# Shaping a minibinder against translation initiation factor 1A

The binder in this tutorial covers a patch of β-strands and neighbouring loops on the S1-like domain of translation initiation factor 1A 2 from Methanosarcina mazei. Hydrophobic side chains lie among polar and charged ones on this surface, which the 88-residue binder meets mainly with its third and fourth helices.

Target sequence: TRVRTPRKENHEVLATVGSLLGSKRVNLQCMDGVVRMGRIPGSKNKKMWIREGDIVIATPWEIQDSKADVIWKYT

Starting binder: GPKDMSFDEQRKEVQRRIDYVDNQNLSMGGIIAEIIALLPFLDDANERKAFYSMAISAKSKKQLNIIFEITVDMALQQIDADERKAAQ

The two are predicted to dock like this:
Amino acid sequence: TRVRTPRKENHEVLATVGSLLGSKRVNLQCMDGVVRMGRIPGSKNKKMWIREGDIVIATPWEIQDSKADVIWKYT
Amino acid sequence: GPKDMSFDEQRKEVQRRIDYVDNQNLSMGGIIAEIIALLPFLDDANERKAFYSMAISAKSKKQLNIIFEITVDMALQQIDADERKAAQ
Repeated sequence: TRVRTPRKENHEVLATVGSLLGSKRVNLQCMDGVVRMGRIPGSKNKKMWIREGDIVIATPWEIQDSKADVIWKYT
Repeated sequence: GPKDMSFDEQRKEVQRRIDYVDNQNLSMGGIIAEIIALLPFLDDANERKAFYSMAISAKSKKQLNIIFEITVDMALQQIDADERKAAQ
């Protein structure tokens, strides 16, 4: 495909960014119907500029499903 | 619904919608309609609801084209998965 898609085998979910919560945290409306707090990782290789309304891929946390890591932002 | 068609016919229907979106300068509403038309291919009700919500909340044609491409891919993946199950 021409666009990256969420991989179910990697537990990835598509999400829309809602409220920005500060401290690299965002509200995520996820494609599985769950609202999660997303964390933007502090990667040394690339910084993400996340705005309300952006579309992202996230991976929910294993133990705390109400939270997820944002791993990809669609531009 | 779309599941009444053979797997090859389902793929042809998805392809017709890809061609339509690619070859027409659709309004935002037009692209939303095409996303919604693909949702019945998805078995997961939460996914259908989420894509519907994303489509009607999108802020631009650019976002809608991204959502459409992902929806197409998920529909094709579902058709492939259904075909593999039928072959077991």

All structures and binding effects described here are computed, not measured. Each variant is compared with the template, the best design so far, and its mutations are carried forward only if it becomes the new template. Target residues are always identified as such; all others belong to the binder.

## 1. E69D/D73E

On helix 4, E69 rests against target V3, while D73 touches target T1 and hydrogen-bonds to target T5. Exchanging the two acids is predicted to improve binding greatly, and this variant becomes the template.

D69 keeps its contact. E73 gives up the hydrogen bond but lies against target V3 and T5, and M74 also reaches target T5. Charge is unchanged, so side-chain length probably matters, though either mutation could be responsible.

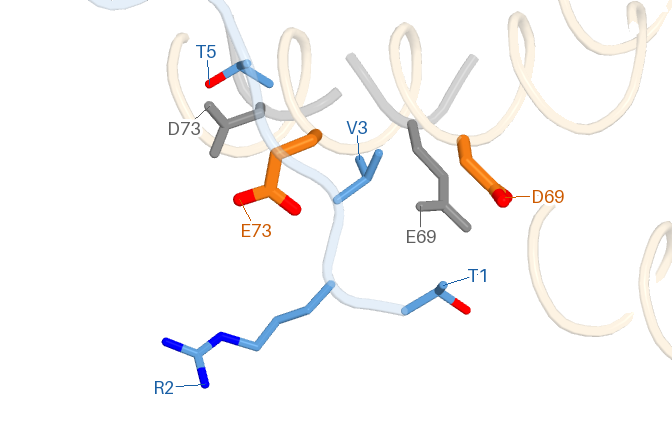
E69D/D73E beside target T1, R2, V3 and T5, with old side chains in gray, new ones in orange and target residues in blue. Throughout, dashed lines are the polar contacts of just the one model drawn; the text counts only contacts that most of the models share.

## 2. Q63D/D69M

Q63, on helix 4, hydrogen-bonds to the backbone of target G53, and D69 touches target V3. The modelled interface deteriorates, so the template stays.

D63 only grazes target I55, as M69 does target V3. Weaker contact at both positions may outweigh a new salt bridge between E73 and target R2.

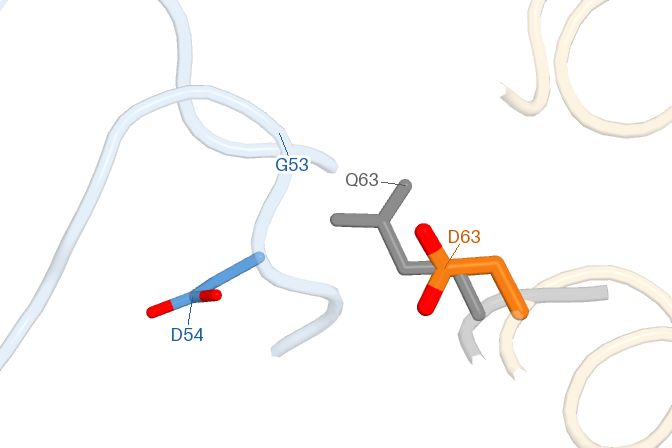
Q63D beside target G53 and D54.

## 3. Q63G/I70W

This variant changes Q63, the partner of target G53, along with I70, which sits against target L14 and Y74 from helix 4. The pair is predicted to be very harmful.

No reliable bound arrangement emerges, leaving no contacts to interpret. Tryptophan may be too bulky here, and glycine may destabilize the helix.

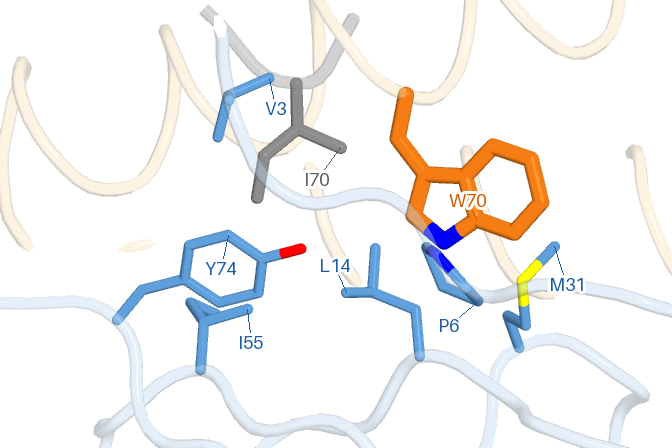
I70W among target V3, P6, L14, M31, I55 and Y74.

## 4. F51Y/Q63H

F51, on helix 3, contacts target L14 and M31, while Q63 bonds to target G53. Predicted binding is about the same, and the template is retained.

Y51 keeps only target L14, and H63 touches target G53 without the hydrogen bond. New contacts may compensate: M54 meets target T16 and M31, and I18 meets target R2.

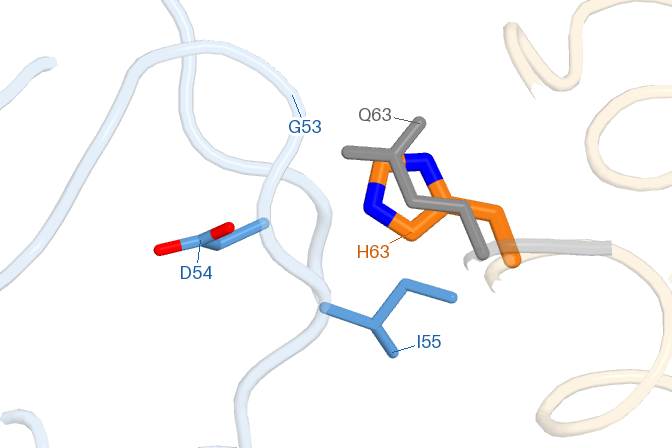
Q63H near target G53, D54 and I55.

## 5. I70Y/M74W

I70 lies against target L14 and Y74, and M74, one helical turn along, against target T5 and M31. With both replaced, the modelled interface deteriorates sharply.

The binder cannot be placed with confidence. Crowding by large rings is plausible, but this variant cannot show which mutation is at fault.

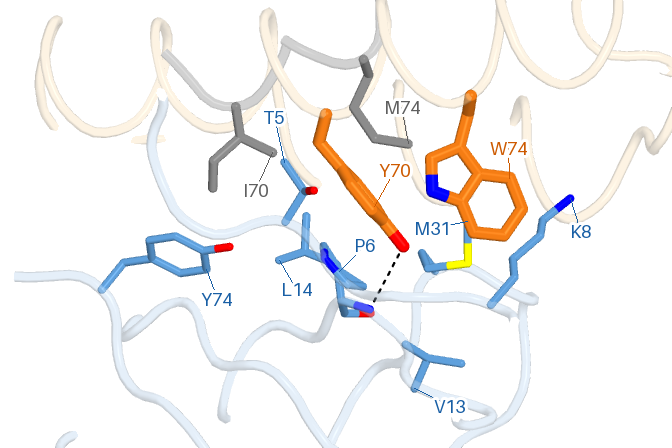
I70Y/M74W with target residues including T5, L14, M31 and Y74.

## 6. Q63N/I70W

Q63, bonded to target G53, becomes a shorter amide, and I70, against target L14 and Y74, becomes tryptophan. This is predicted to impair binding severely.

N63 preserves the hydrogen bond. W70 touches a broad patch and hydrogen-bonds to target Y74 and the backbone of target R4. However, F51 loses target L14, and both E73 and M74 lose their packing against target T5. The large ring seems to gain its contacts by displacing its neighbours.

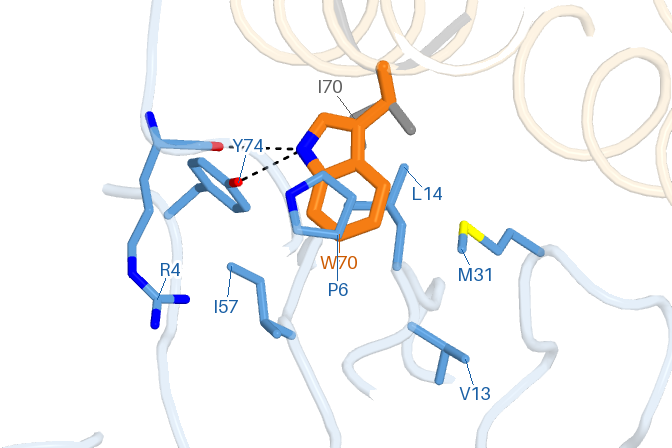
I70W near target R4, L14, M31 and Y74, with the old binder laid onto the new pose.

## 7. E47Q/I67L

In the template, E47 on helix 3 touches target M31, and I67 on helix 4 touches target I55. The mutations are predicted to be harmless but bring no gain, and neither is kept.

L67 holds the same partner, Q47 only brushes target M31, and M54 picks up target T16. The charge at position 47 appears dispensable.

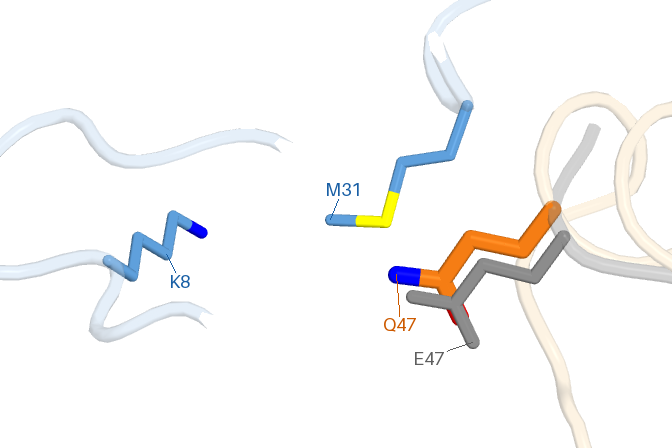
E47Q beside target K8 and M31.

## 8. A50S/M74F

A50, on helix 3, contacts target M31, and M74 contacts target T5 and M31. The modelled interface improves, making this the new template.

S50 retains its partner, while F74 adds target P6 and L14 to those of the methionine. M54 also gains target T16. A rigid aromatic ring plausibly fills this hydrophobic patch better, although its effect is not separated from that of A50S.

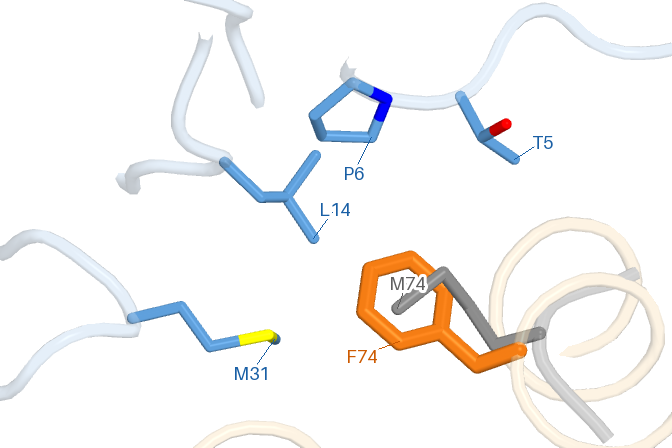
M74F among target T5, P6, L14 and M31.

## 9. I56M/I66L

I56, on helix 3, has no steady contact with the target; I66, on helix 4, meets target Y74 and T75. Predicted binding hardly moves, and the template stands.

M56 also lacks a partner, and L66 keeps only target Y74. Q63 loses its hydrogen bond while N46 settles against target D32, among small shifts that may cancel out.

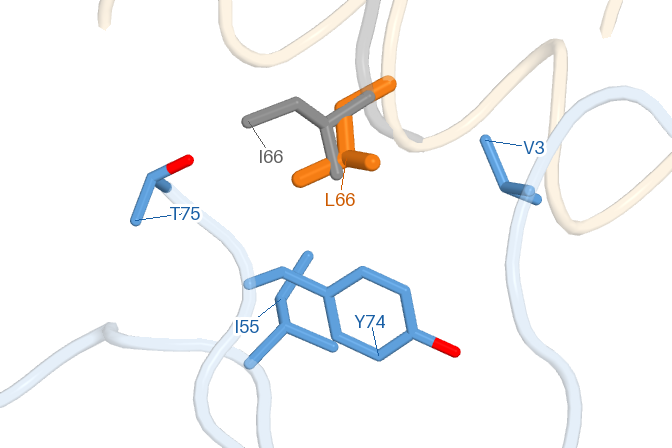
I66L near target V3, I55, Y74 and T75.

## 10. D44S/N46L

D44 is a loop residue without a lasting target contact, and N46, on helix 3, hydrogen-bonds to the backbone of target D32. The pair is predicted to be neutral and is set aside.

S44 finds no partner, and L46 merely skims target M31 and D32. Leucine's side chain cannot hydrogen-bond, which suggests that the original bond contributes little.

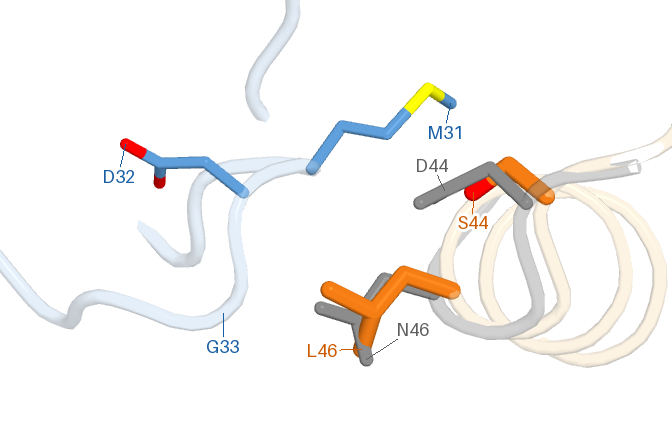
D44S/N46L with target M31, D32 and G33.

## 11. L38A/Q77E

L38, on helix 2, does not consistently touch the target, whereas Q77, on helix 4, hydrogen-bonds to target T5. The modelled interface is about as good as before, so the template remains.

A38 stays out of contact. E77 keeps the bond and adds a salt bridge to target R7. The cost of shedding water may offset that gain, or L38A may weaken the binder's own packing.

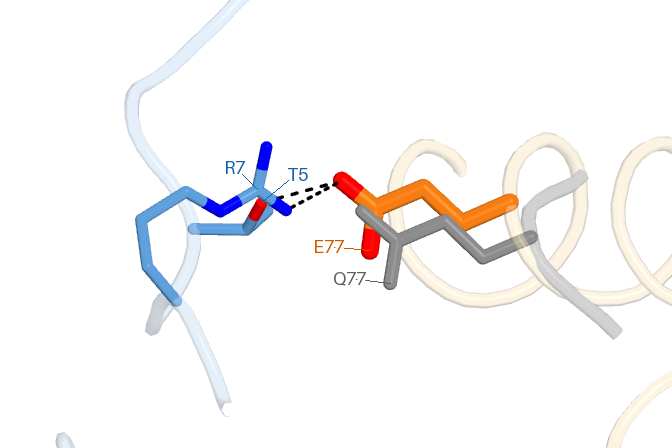
Q77E beside target T5 and R7.

## 12. Q63K/I70L

Q63 bonds to the backbone of target G53, and I70 rests on target L14 and Y74. Together these mutations are predicted to be slightly helpful, and both enter the template.

K63 keeps the bond and also leans on target I55, while L70 adds target V3. Nearby, D69 gains target R2, but M54 loses target L14 and F74 loses target T5. Leucine may adjust the fit without adding bulk, though lysine's long chain could equally explain the small gain.

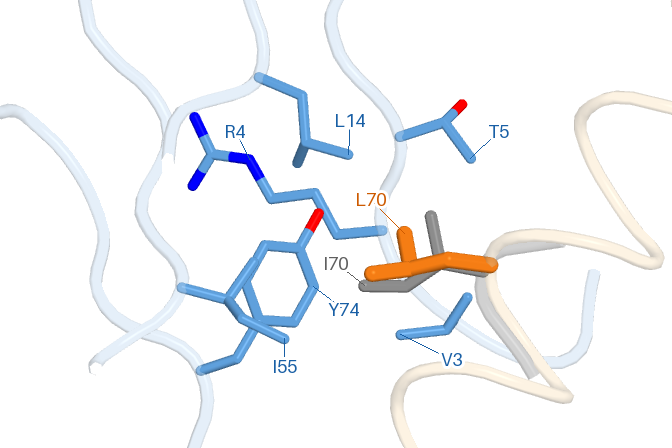
I70L among target residues including V3, L14 and Y74.

## 13. N46H/F74W

N46 bonds to target D32, and F74 covers target P6, L14 and M31. Little change in binding is predicted, and the template is kept.

H46 bonds to the backbone of target M31 instead. W74 retains target P6 and L14, while Q77 loses its bond to target T5. Tryptophan thus seems tolerable here, pointing to I70Y as the likelier problem in variant 5, although the template has since changed.

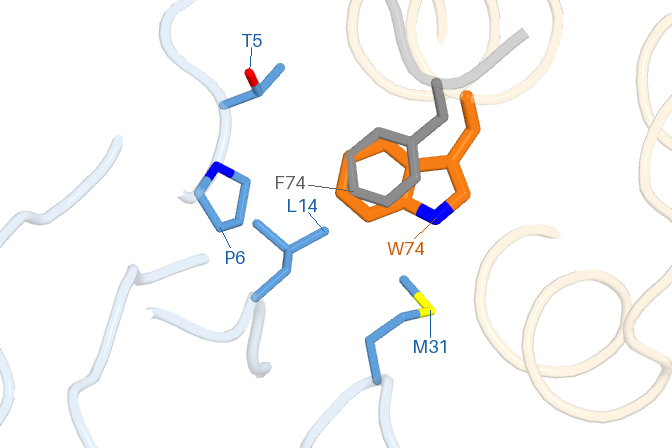
F74W with target T5, P6, L14 and M31.

## 14. I18V/N65Y

I18, on helix 1, touches target R2, while N65, on helix 4, has no regular target partner. These mutations are predicted to make little difference and are not carried forward.

V18 still reaches target R2 and Y65 makes no steady contact, which probably explains the result.

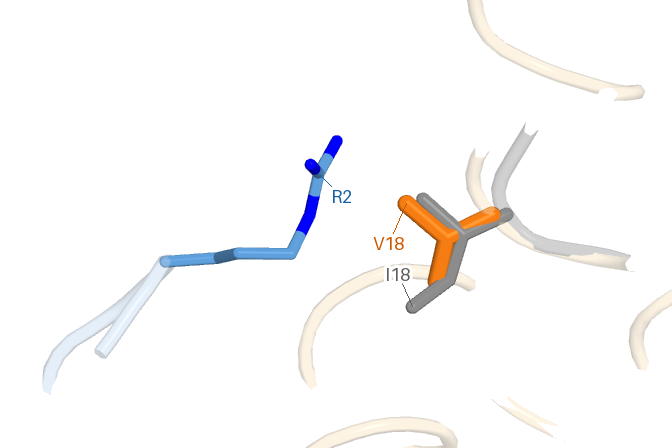
I18V beside target R2.

## 15. K63M/I66L

K63 bonds to target G53 and touches target I55; I66 contacts target Y74 and T75. The modelled interface holds level, leaving the template in place.

M63 loses the hydrogen bond, but it, L66 and L70 all contact target I55, and K62 bonds to the backbone of target T75. These contacts may make up for the loss.

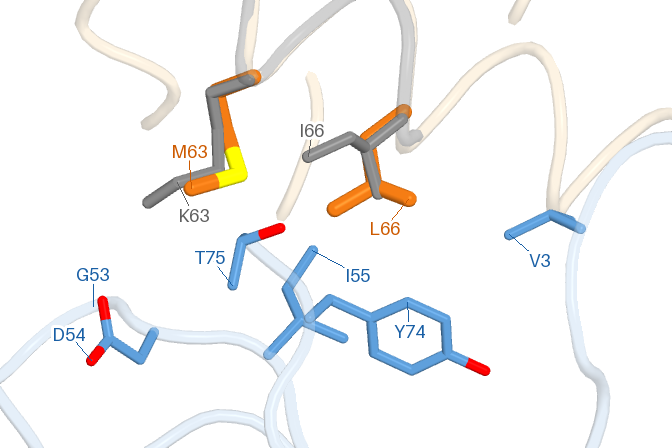
K63M/I66L near target G53, I55, Y74 and T75.

## What the target wants from a binder

The best design is variant 12, which carries A50S/Q63K/E69D/I70L/D73E/M74F and is predicted to bind far better than the start.

Final binder: GPKDMSFDEQRKEVQRRIDYVDNQNLSMGGIIAEIIALLPFLDDANERKSFYSMAISAKSKKKLNIIFDLTVEFALQQIDADERKAAQ

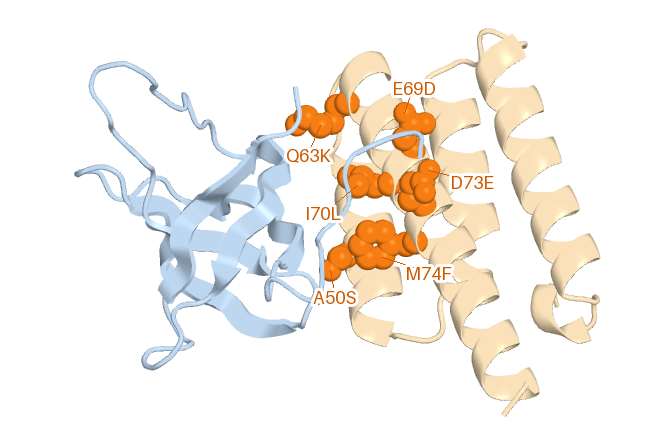
The final complex, with the target in pale blue, the binder in pale orange and side chains that differ from the start as orange spheres.

The predictions favor a hydrophobic centre, with F51, L70 and F74 gathered around target L14, flanked by I66 on target Y74 and I67 on target I55. Position 70 suits a medium aliphatic side chain, leucine or isoleucine. Position 74 accommodates an aromatic ring against target P6 and L14, with no evident advantage for tryptophan over phenylalanine.

Beside the target's N-terminal loop, the favored acids are a short one at 69 and a longer one at 73, the pairing behind the largest predicted gain. In the final model, D22 and D69 form salt bridges with target R2, and E73 bonds to its backbone. Position 63 works with lysine reaching target G53 and I55, though methionine appears acceptable, and positions 46, 47 and 77 tolerate the substitutions tried.

Because the mutations come in pairs, these individual preferences are inferences. The predictions argue against combining aspartate at 63 with methionine at 69, and most strongly against a large aromatic at 70, however many contacts it appears to make.